# Fitting a helical minibinder to a K Homology domain

How does a small helical protein cover a surface where oily side chains lie among charged ones? Nonpolar groups gain from being buried, while charges give up water at a cost and need suitable partners in return. That is the problem posed by our target, a K Homology domain-containing protein from a Candidatus Aenigmatarchaeota archaeon.

Here is the target: MFDYVLIPEEKLKILKSNKKICEELEDLCSCKFHFSDVVEIDCDDPLRTLRIKEVLKAFGRGFEIDDCLNLLDESYSLEIIEVPEFSGKSRNRQIELKGRVIGKEGKSKNLIEKYAEVKLAIYGKTISIIGKWDRVRIAREAVEMLLSGRLHGSVYRFLESQTR

And here is the starting binder, 84 residues long: SMDAMIEEMMAVLMDILAKTKDPELRRLAKKALAAMHAYVYVSEDEGEDEELLAEMEELVKDFLAQAKRVGVRKGLGVMRRFLQ

Predicted structure:
Amino acid sequence: MFDYVLIPEEKLKILKSNKKICEELEDLCSCKFHFSDVVEIDCDDPLRTLRIKEVLKAFGRGFEIDDCLNLLDESYSLEIIEVPEFSGKSRNRQIELKGRVIGKEGKSKNLIEKYAEVKLAIYGKTISIIGKWDRVRIAREAVEMLLSGRLHGSVYRFLESQTR
Amino acid sequence: SMDAMIEEMMAVLMDILAKTKDPELRRLAKKALAAMHAYVYVSEDEGEDEELLAEMEELVKDFLAQAKRVGVRKGLGVMRRFLQ
Repeated sequence: MFDYVLIPEEKLKILKSNKKICEELEDLCSCKFHFSDVVEIDCDDPLRTLRIKEVLKAFGRGFEIDDCLNLLDESYSLEIIEVPEFSGKSRNRQIELKGRVIGKEGKSKNLIEKYAEVKLAIYGKTISIIGKWDRVRIAREAVEMLLSGRLHGSVYRFLESQTR
Repeated sequence: SMDAMIEEMMAVLMDILAKTKDPELRRLAKKALAAMHAYVYVSEDEGEDEELLAEMEELVKDFLAQAKRVGVRKGLGVMRRFLQ
């Protein structure tokens, strides 16, 4: 079964240069990778193909590999939020909205991660979320509230209300 | 929007990669996909965005020409709209 995954060039270079990470992933999923402008995936099983695609997508979204590996477990999911859907074309607005999600010294990001029990990655034009299915849904709403201009206090109250 | 159009083109190119054997068409599709992905999801610089758009335009032109040579025709309307 052949399929393709798109990964930013910066992240693709990391995979190409770290043969051990690639070999570990290939062994875990019984797949073979070929690297060009895209990642080509050859697995014997469609389900393994779907799972490894999510792992590689997450790596491309800026997650550390150990966090990405959780996506081999079907109870975990990846959500990708495109910042331009909230900011439009303005680069200054994109930077501003990403900054709202990160917060001063990363405090907003860390609180969302802690309350919802997820991992966040802010990379390029995306904010992405890894976690268990129901937790990711909560975290996505919190992030989208911030991107829509809601006050941080309101978002934290929302998170507190959903995490009991 | 421009991002929505580019994402539609990416979906078409992924489908063509799954179906075609022509090496040059596949090469152009992979390069176009990489540029489109960088534009939509990665680039944070306006100068880089302009360079990526120009690269995408050239790759889409080359892709359409090669698609015509090898008889691949279906689903390419979004690419023609992109070049307008």

Every structure and binding outcome we discuss is a computational estimate, and none has been measured. Each candidate carries a swap or two and is compared with the incumbent, the best design so far.

## The surface around target Y4 and E40

We begin with K30M, and due to this swap the predicted interaction is severely undermined. Binder K30, on helix 2, rests against target V38 and forms a salt bridge with target E40. Methionine offers a similar reach without the charge, so losing that bridge is a plausible cause. The candidate cannot be placed reliably on the target, however, leaving no new contacts to inspect. We keep the starting design.

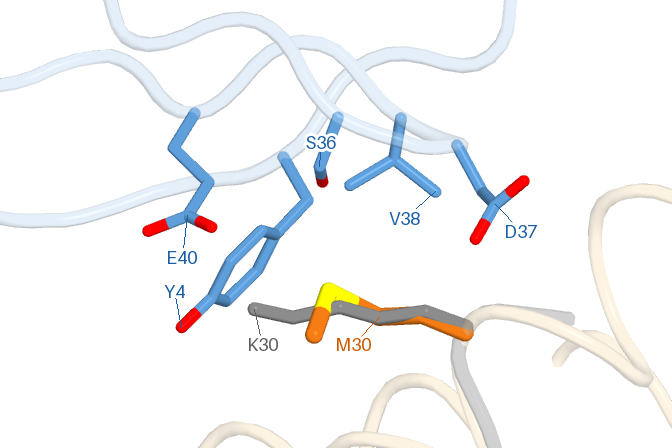
K30M is laid onto the earlier design's pose, with the old side chain gray, the new one orange, and target residues including V38 and E40 blue. Throughout, dashed lines are the polar contacts of just the one model drawn; the text follows the consensus of the predictions, so the two can differ.

For the L17W variant, the predicted affinity declines sharply. Binder L17, on helix 1, lies against the ring of target Y4. Tryptophan is much bulkier and may fit this spot poorly, but without a trustworthy bound arrangement that remains an inference. The incumbent stays.

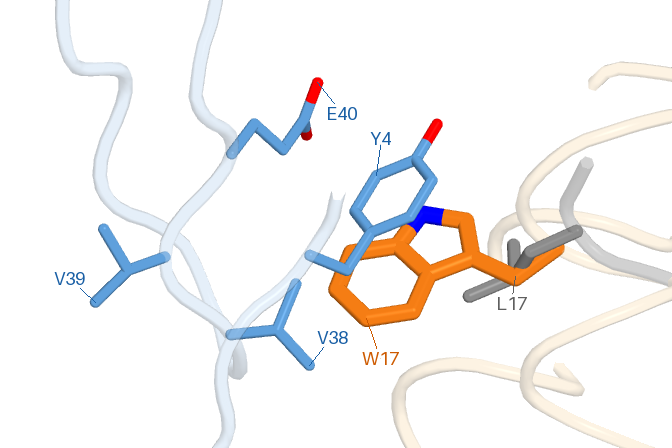
L17W is overlaid on the earlier design's pose, near target Y4, V38 and E40.

## The binder's loop and the helix leading into it

Relative to the incumbent, E44Q makes the modelled interaction much weaker. Binder E44, in the loop after helix 2, pairs with the positive charge of target K98 and sits against target G124. Glutamine is nearly the same shape but neutral, which suggests that the charge matters. Where this candidate would sit is uncertain, and we set it aside.

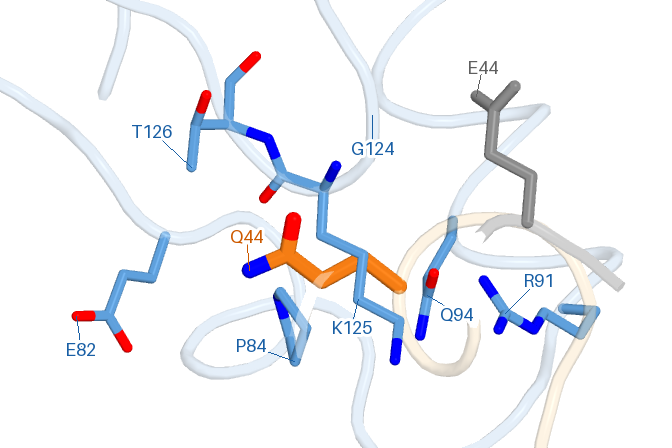
E44Q is superimposed on the earlier design's pose, with target R91, G124 and K125 among the residues drawn.

The binder with A38E is a stronger predicted hit than the incumbent. Its alanine on helix 2 had no lasting contact with the target, whereas glutamate reaches target E9, lies against it and hydrogen-bonds to its backbone. This puts like charges close together, and binder Y41 loses its hydrogen bond to target E82. The new contacts apparently outweigh those costs, and A38E is carried forward.

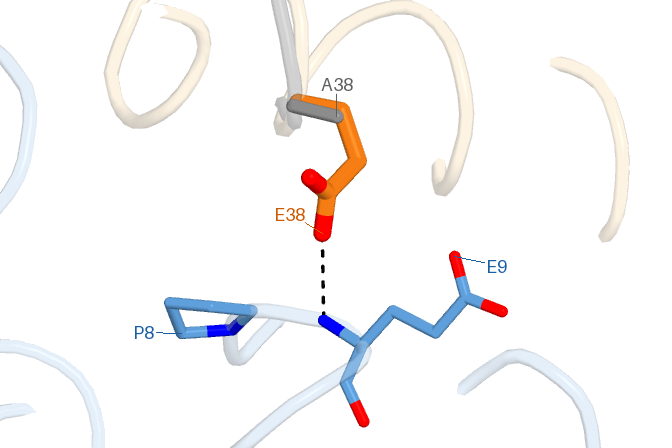
A38E is shown beside target P8 and E9.

## Helices 1 and 2 against the target's strands and loops

With L17K+K31Y, predicted affinity is heavily compromised. In the incumbent, binder L17 touches target Y4, and binder K31, on helix 2, forms a salt bridge with target D37. The candidate puts a charge at a nonpolar contact and removes one from an ion pair. Either could hurt, and with both changed and no dependable pose, we cannot divide the blame. Neither is kept.

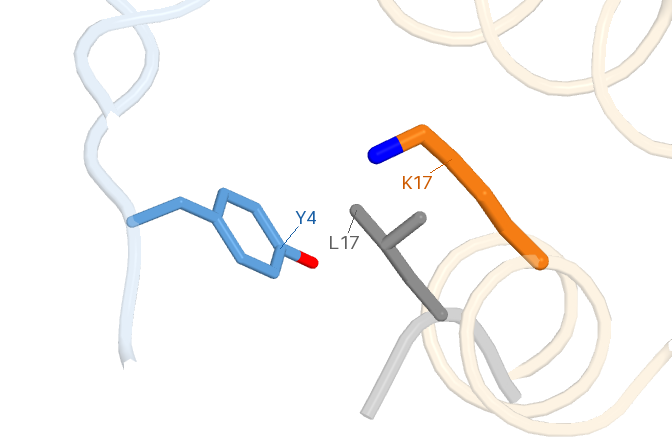
The L17K swap is shown with target Y4.

Due to L17W+K30S, the computed interaction is undermined. Binder W17 now touches target F2 and E40 as well as Y4, while the short S30 only grazes target D37 and V38, giving up lysine's firmer contact with V38. Elsewhere, binder L33 gains contact with target Y4, and binder R26 loses its hydrogen bond to that residue. Broader contact at position 17 evidently does not ensure a better design, though the separate effects are unresolved here. The incumbent stands.

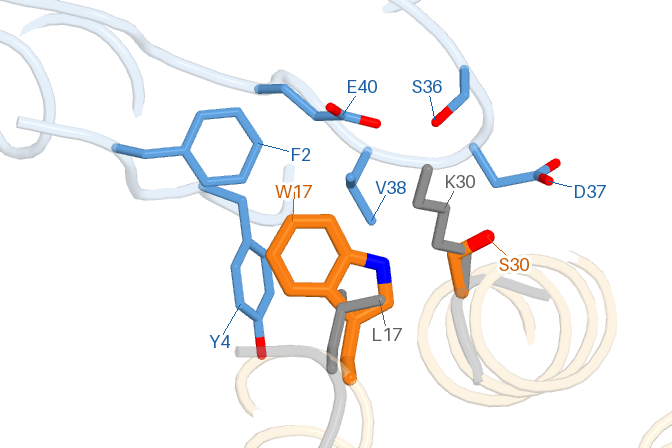
L17W+K30S is shown among target F2, Y4, D37, V38 and E40.

For the L33M variant, the predicted affinity holds steady. On binder helix 2, leucine and methionine both nestle against target L6. They are nonpolar and similar in volume, so the site seems to accept either. We retain leucine.

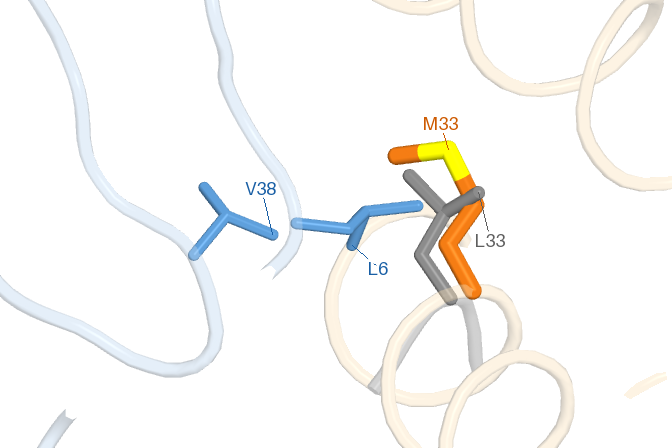
L33M is shown next to target L6 and V38.

## The basic patch at target R91 and K98

Relative to the incumbent, E44Y makes the modelled interaction weaker. The binder's loop keeps its backbone hydrogen bond with target R91, and tyrosine spreads over target R91, I95, G124 and K125. But the salt bridge to target K98 is gone. Both neutral replacements, glutamine and tyrosine, have fared worse than glutamate, supporting the inference that this position needs its negative charge. E44 stays.

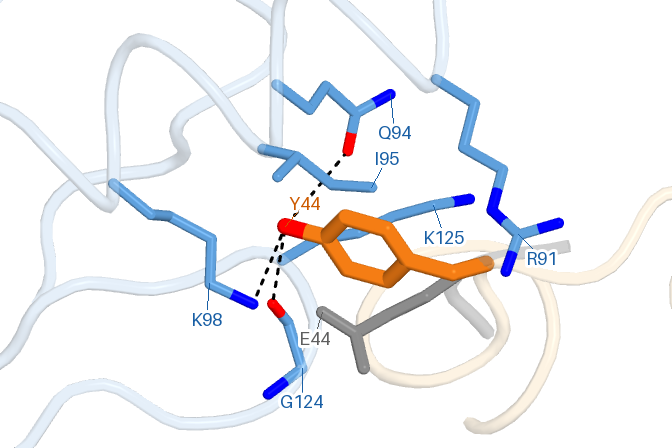
E44Y is shown with target R91, I95, K98, G124 and K125.

## Around target Y4 and E82

The binder with R26K comes out as a stronger predicted hit than the incumbent. Binder R26, on helix 2, hydrogen-bonds to target Y4, while lysine keeps the positive charge but hardly reaches that residue. The contacts do not explain the gain. R26K joins A38E in the new incumbent.

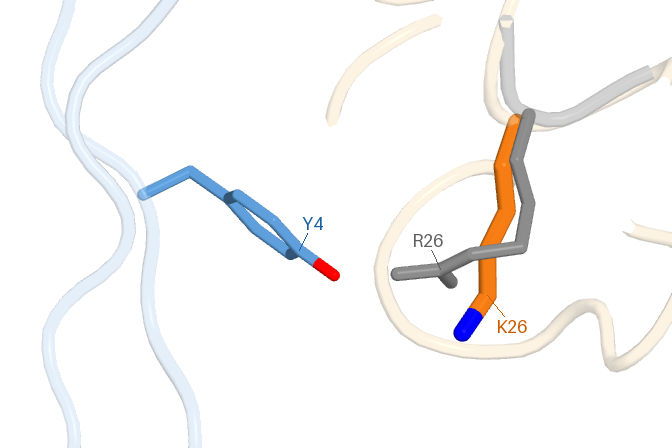
R26K is shown near target Y4.

For E7K+A18H, the expected affinity is improved. Both swaps are on binder helix 1. E7 sat near target E82, acid beside acid, and lysine turns that encounter into a salt bridge. A18 had no persistent contact, whereas histidine hydrogen-bonds to target D3 and leans on target Y4. Binder M14 also gains contact with target L6, while binder Y41 loses contact with target T126. Each swap makes chemical sense, but neither is tested alone, so the credit belongs to the pair. Both go forward.

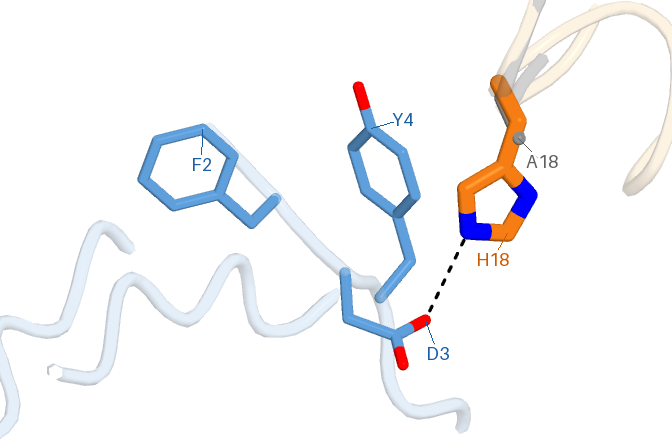
The A18H swap is shown with target F2, D3 and Y4.

## The edges of the interface

With E46D, the predicted interaction is essentially undisturbed. Binder E46, on helix 3, only brushes target R91, and the shorter aspartate forms a salt bridge with it. Why no clear benefit? Perhaps the pairing only repays the cost of displacing water from the charges. The incumbent keeps glutamate.

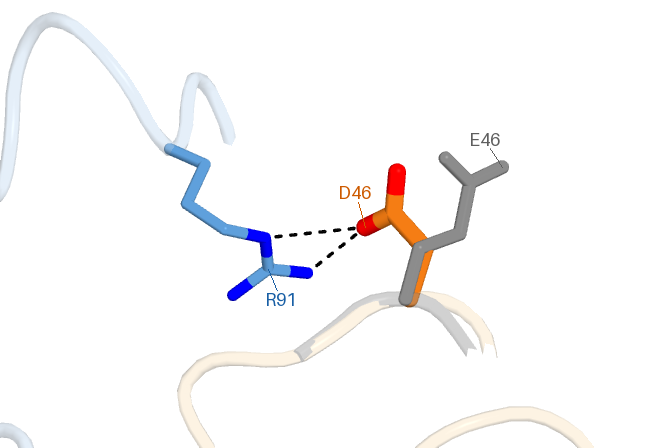
E46D is shown beside target R91.

For the D3N variant, the computed affinity holds about level. This is the binder's own D3, near the start of helix 1, and neither it nor asparagine makes sustained contact with the target. Removing a charge here seems to matter little, and the swap is not adopted.

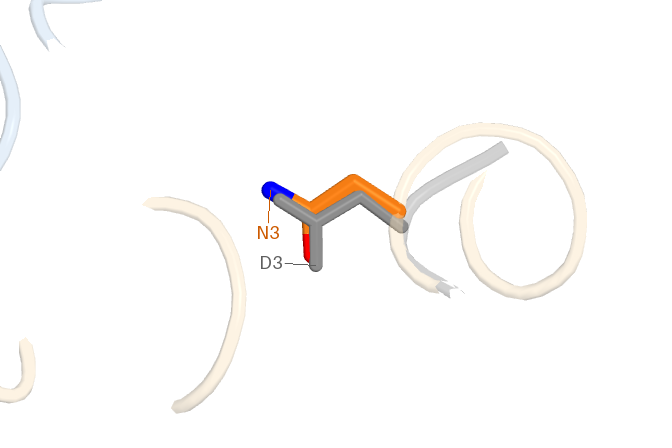
D3N is shown on the binder, with no target residue near enough to draw.

## Along binder helix 2

Relative to the incumbent, K31H makes the modelled interaction neither clearly stronger nor weaker. Binder K31 forms a salt bridge with target D37, while histidine simply rests against that residue. This bridge therefore appears replaceable, at least when some contact remains. We keep lysine.

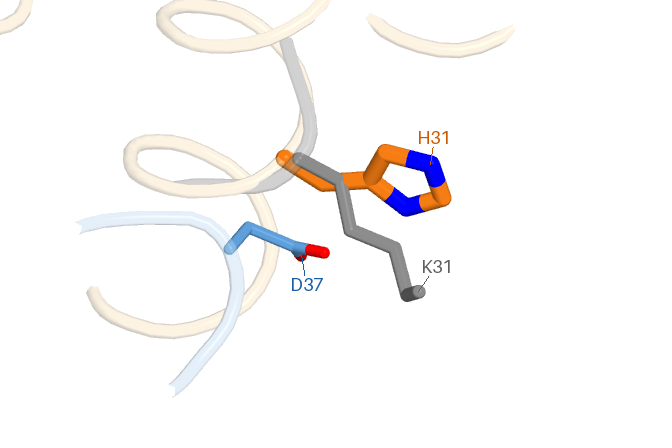
K31H is shown next to target D37.

The binder with K30W is predicted to be a far weaker hit than the incumbent. Its tryptophan preserves lysine's contact with target V38 and also lies against target Y4, S36 and E40, but cannot form the salt bridge to E40. Methionine, serine and tryptophan all remove the charge here, and all appear in losing candidates, although serine came with another swap. A long, positive side chain seems best suited, and K30 stays.

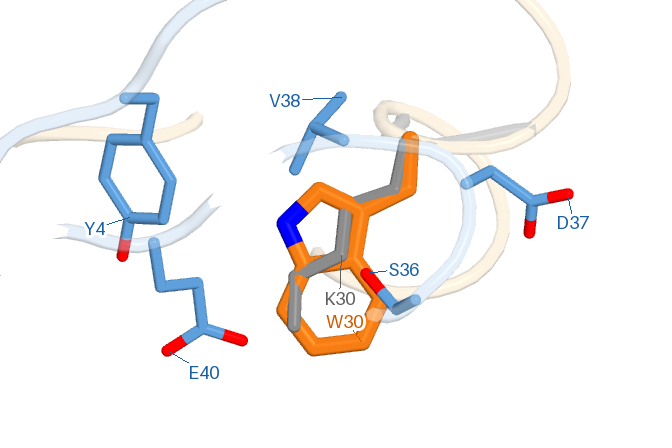
K30W is shown among target Y4, S36, V38 and E40.

For L17I+H37Y, the expected affinity is compromised. On binder helix 1, isoleucine still touches target Y4. On helix 2, tyrosine keeps histidine's contacts with target L6, I7 and P8 and adds a hydrogen bond to target R61, while binder K31 gains packing against target D37. Yet binder M14 loses contact with target Y4 and L6, and binder H18 loses its hydrogen bond to target D3. The pair may disturb how helix 1 sits, though we cannot say which swap is responsible. Neither is carried forward.

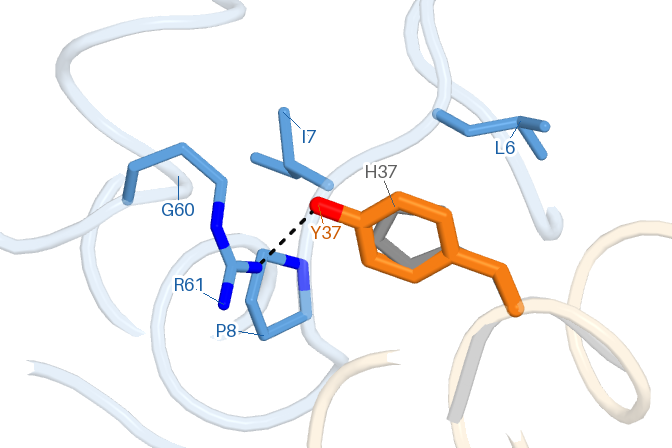
The H37Y swap is shown with target L6, I7, P8 and R61.

## The interface as a whole

The best design overall carries E7K+A18H+R26K+A38E. Its predicted binding is far better than that of the start, and its interface is modelled with confidence.

Its sequence is: SMDAMIKEMMAVLMDILHKTKDPELKRLAKKALAAMHEYVYVSEDEGEDEELLAEMEELVKDFLAQAKRVGVRKGLGVMRRFLQ

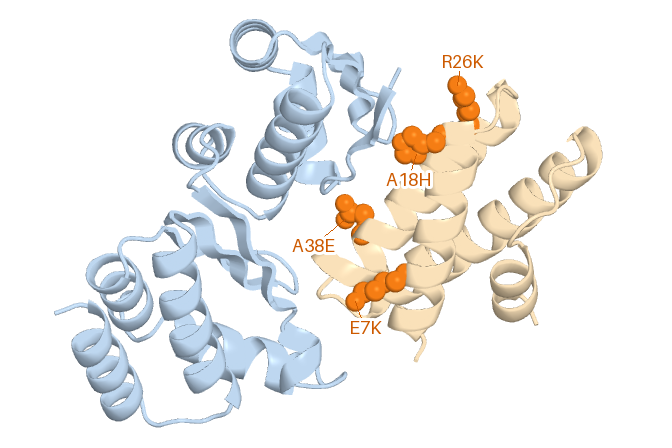
The whole complex shows the target in pale blue and the binder in pale orange, with the side chains of E7K+A18H+R26K+A38E as orange spheres.

So what does this target want? The predictions favor a nonpolar center, with binder M14, L17 and L33 covering target Y4 and L6, and binder H37 and V42 continuing toward target P8. Position 33 accepts leucine or methionine, while every candidate that replaces L17 fares worse. Binder Y39, Y41 and S43 add backbone hydrogen bonds with target K125.

Around that center, the predictions favor matched charges, most clearly a long, positive side chain at binder position 30 for target E40 and an acid at position 44 for target K98. They also favor glutamate at binder position 38, reaching the backbone of target E9, and binder K7 together with H18, facing target E82 and D3 respectively. Lysine is preferred to arginine at position 26, for reasons that remain unclear, and binder positions 3, 31 and 46 tolerate the swaps tried.

What the predictions discourage is neutralizing binder K30 or E44, or putting a bulky aromatic at positions 17, 30 or 44. On this surface, a side chain can touch more of the target and still belong to a design that is expected to bind less well.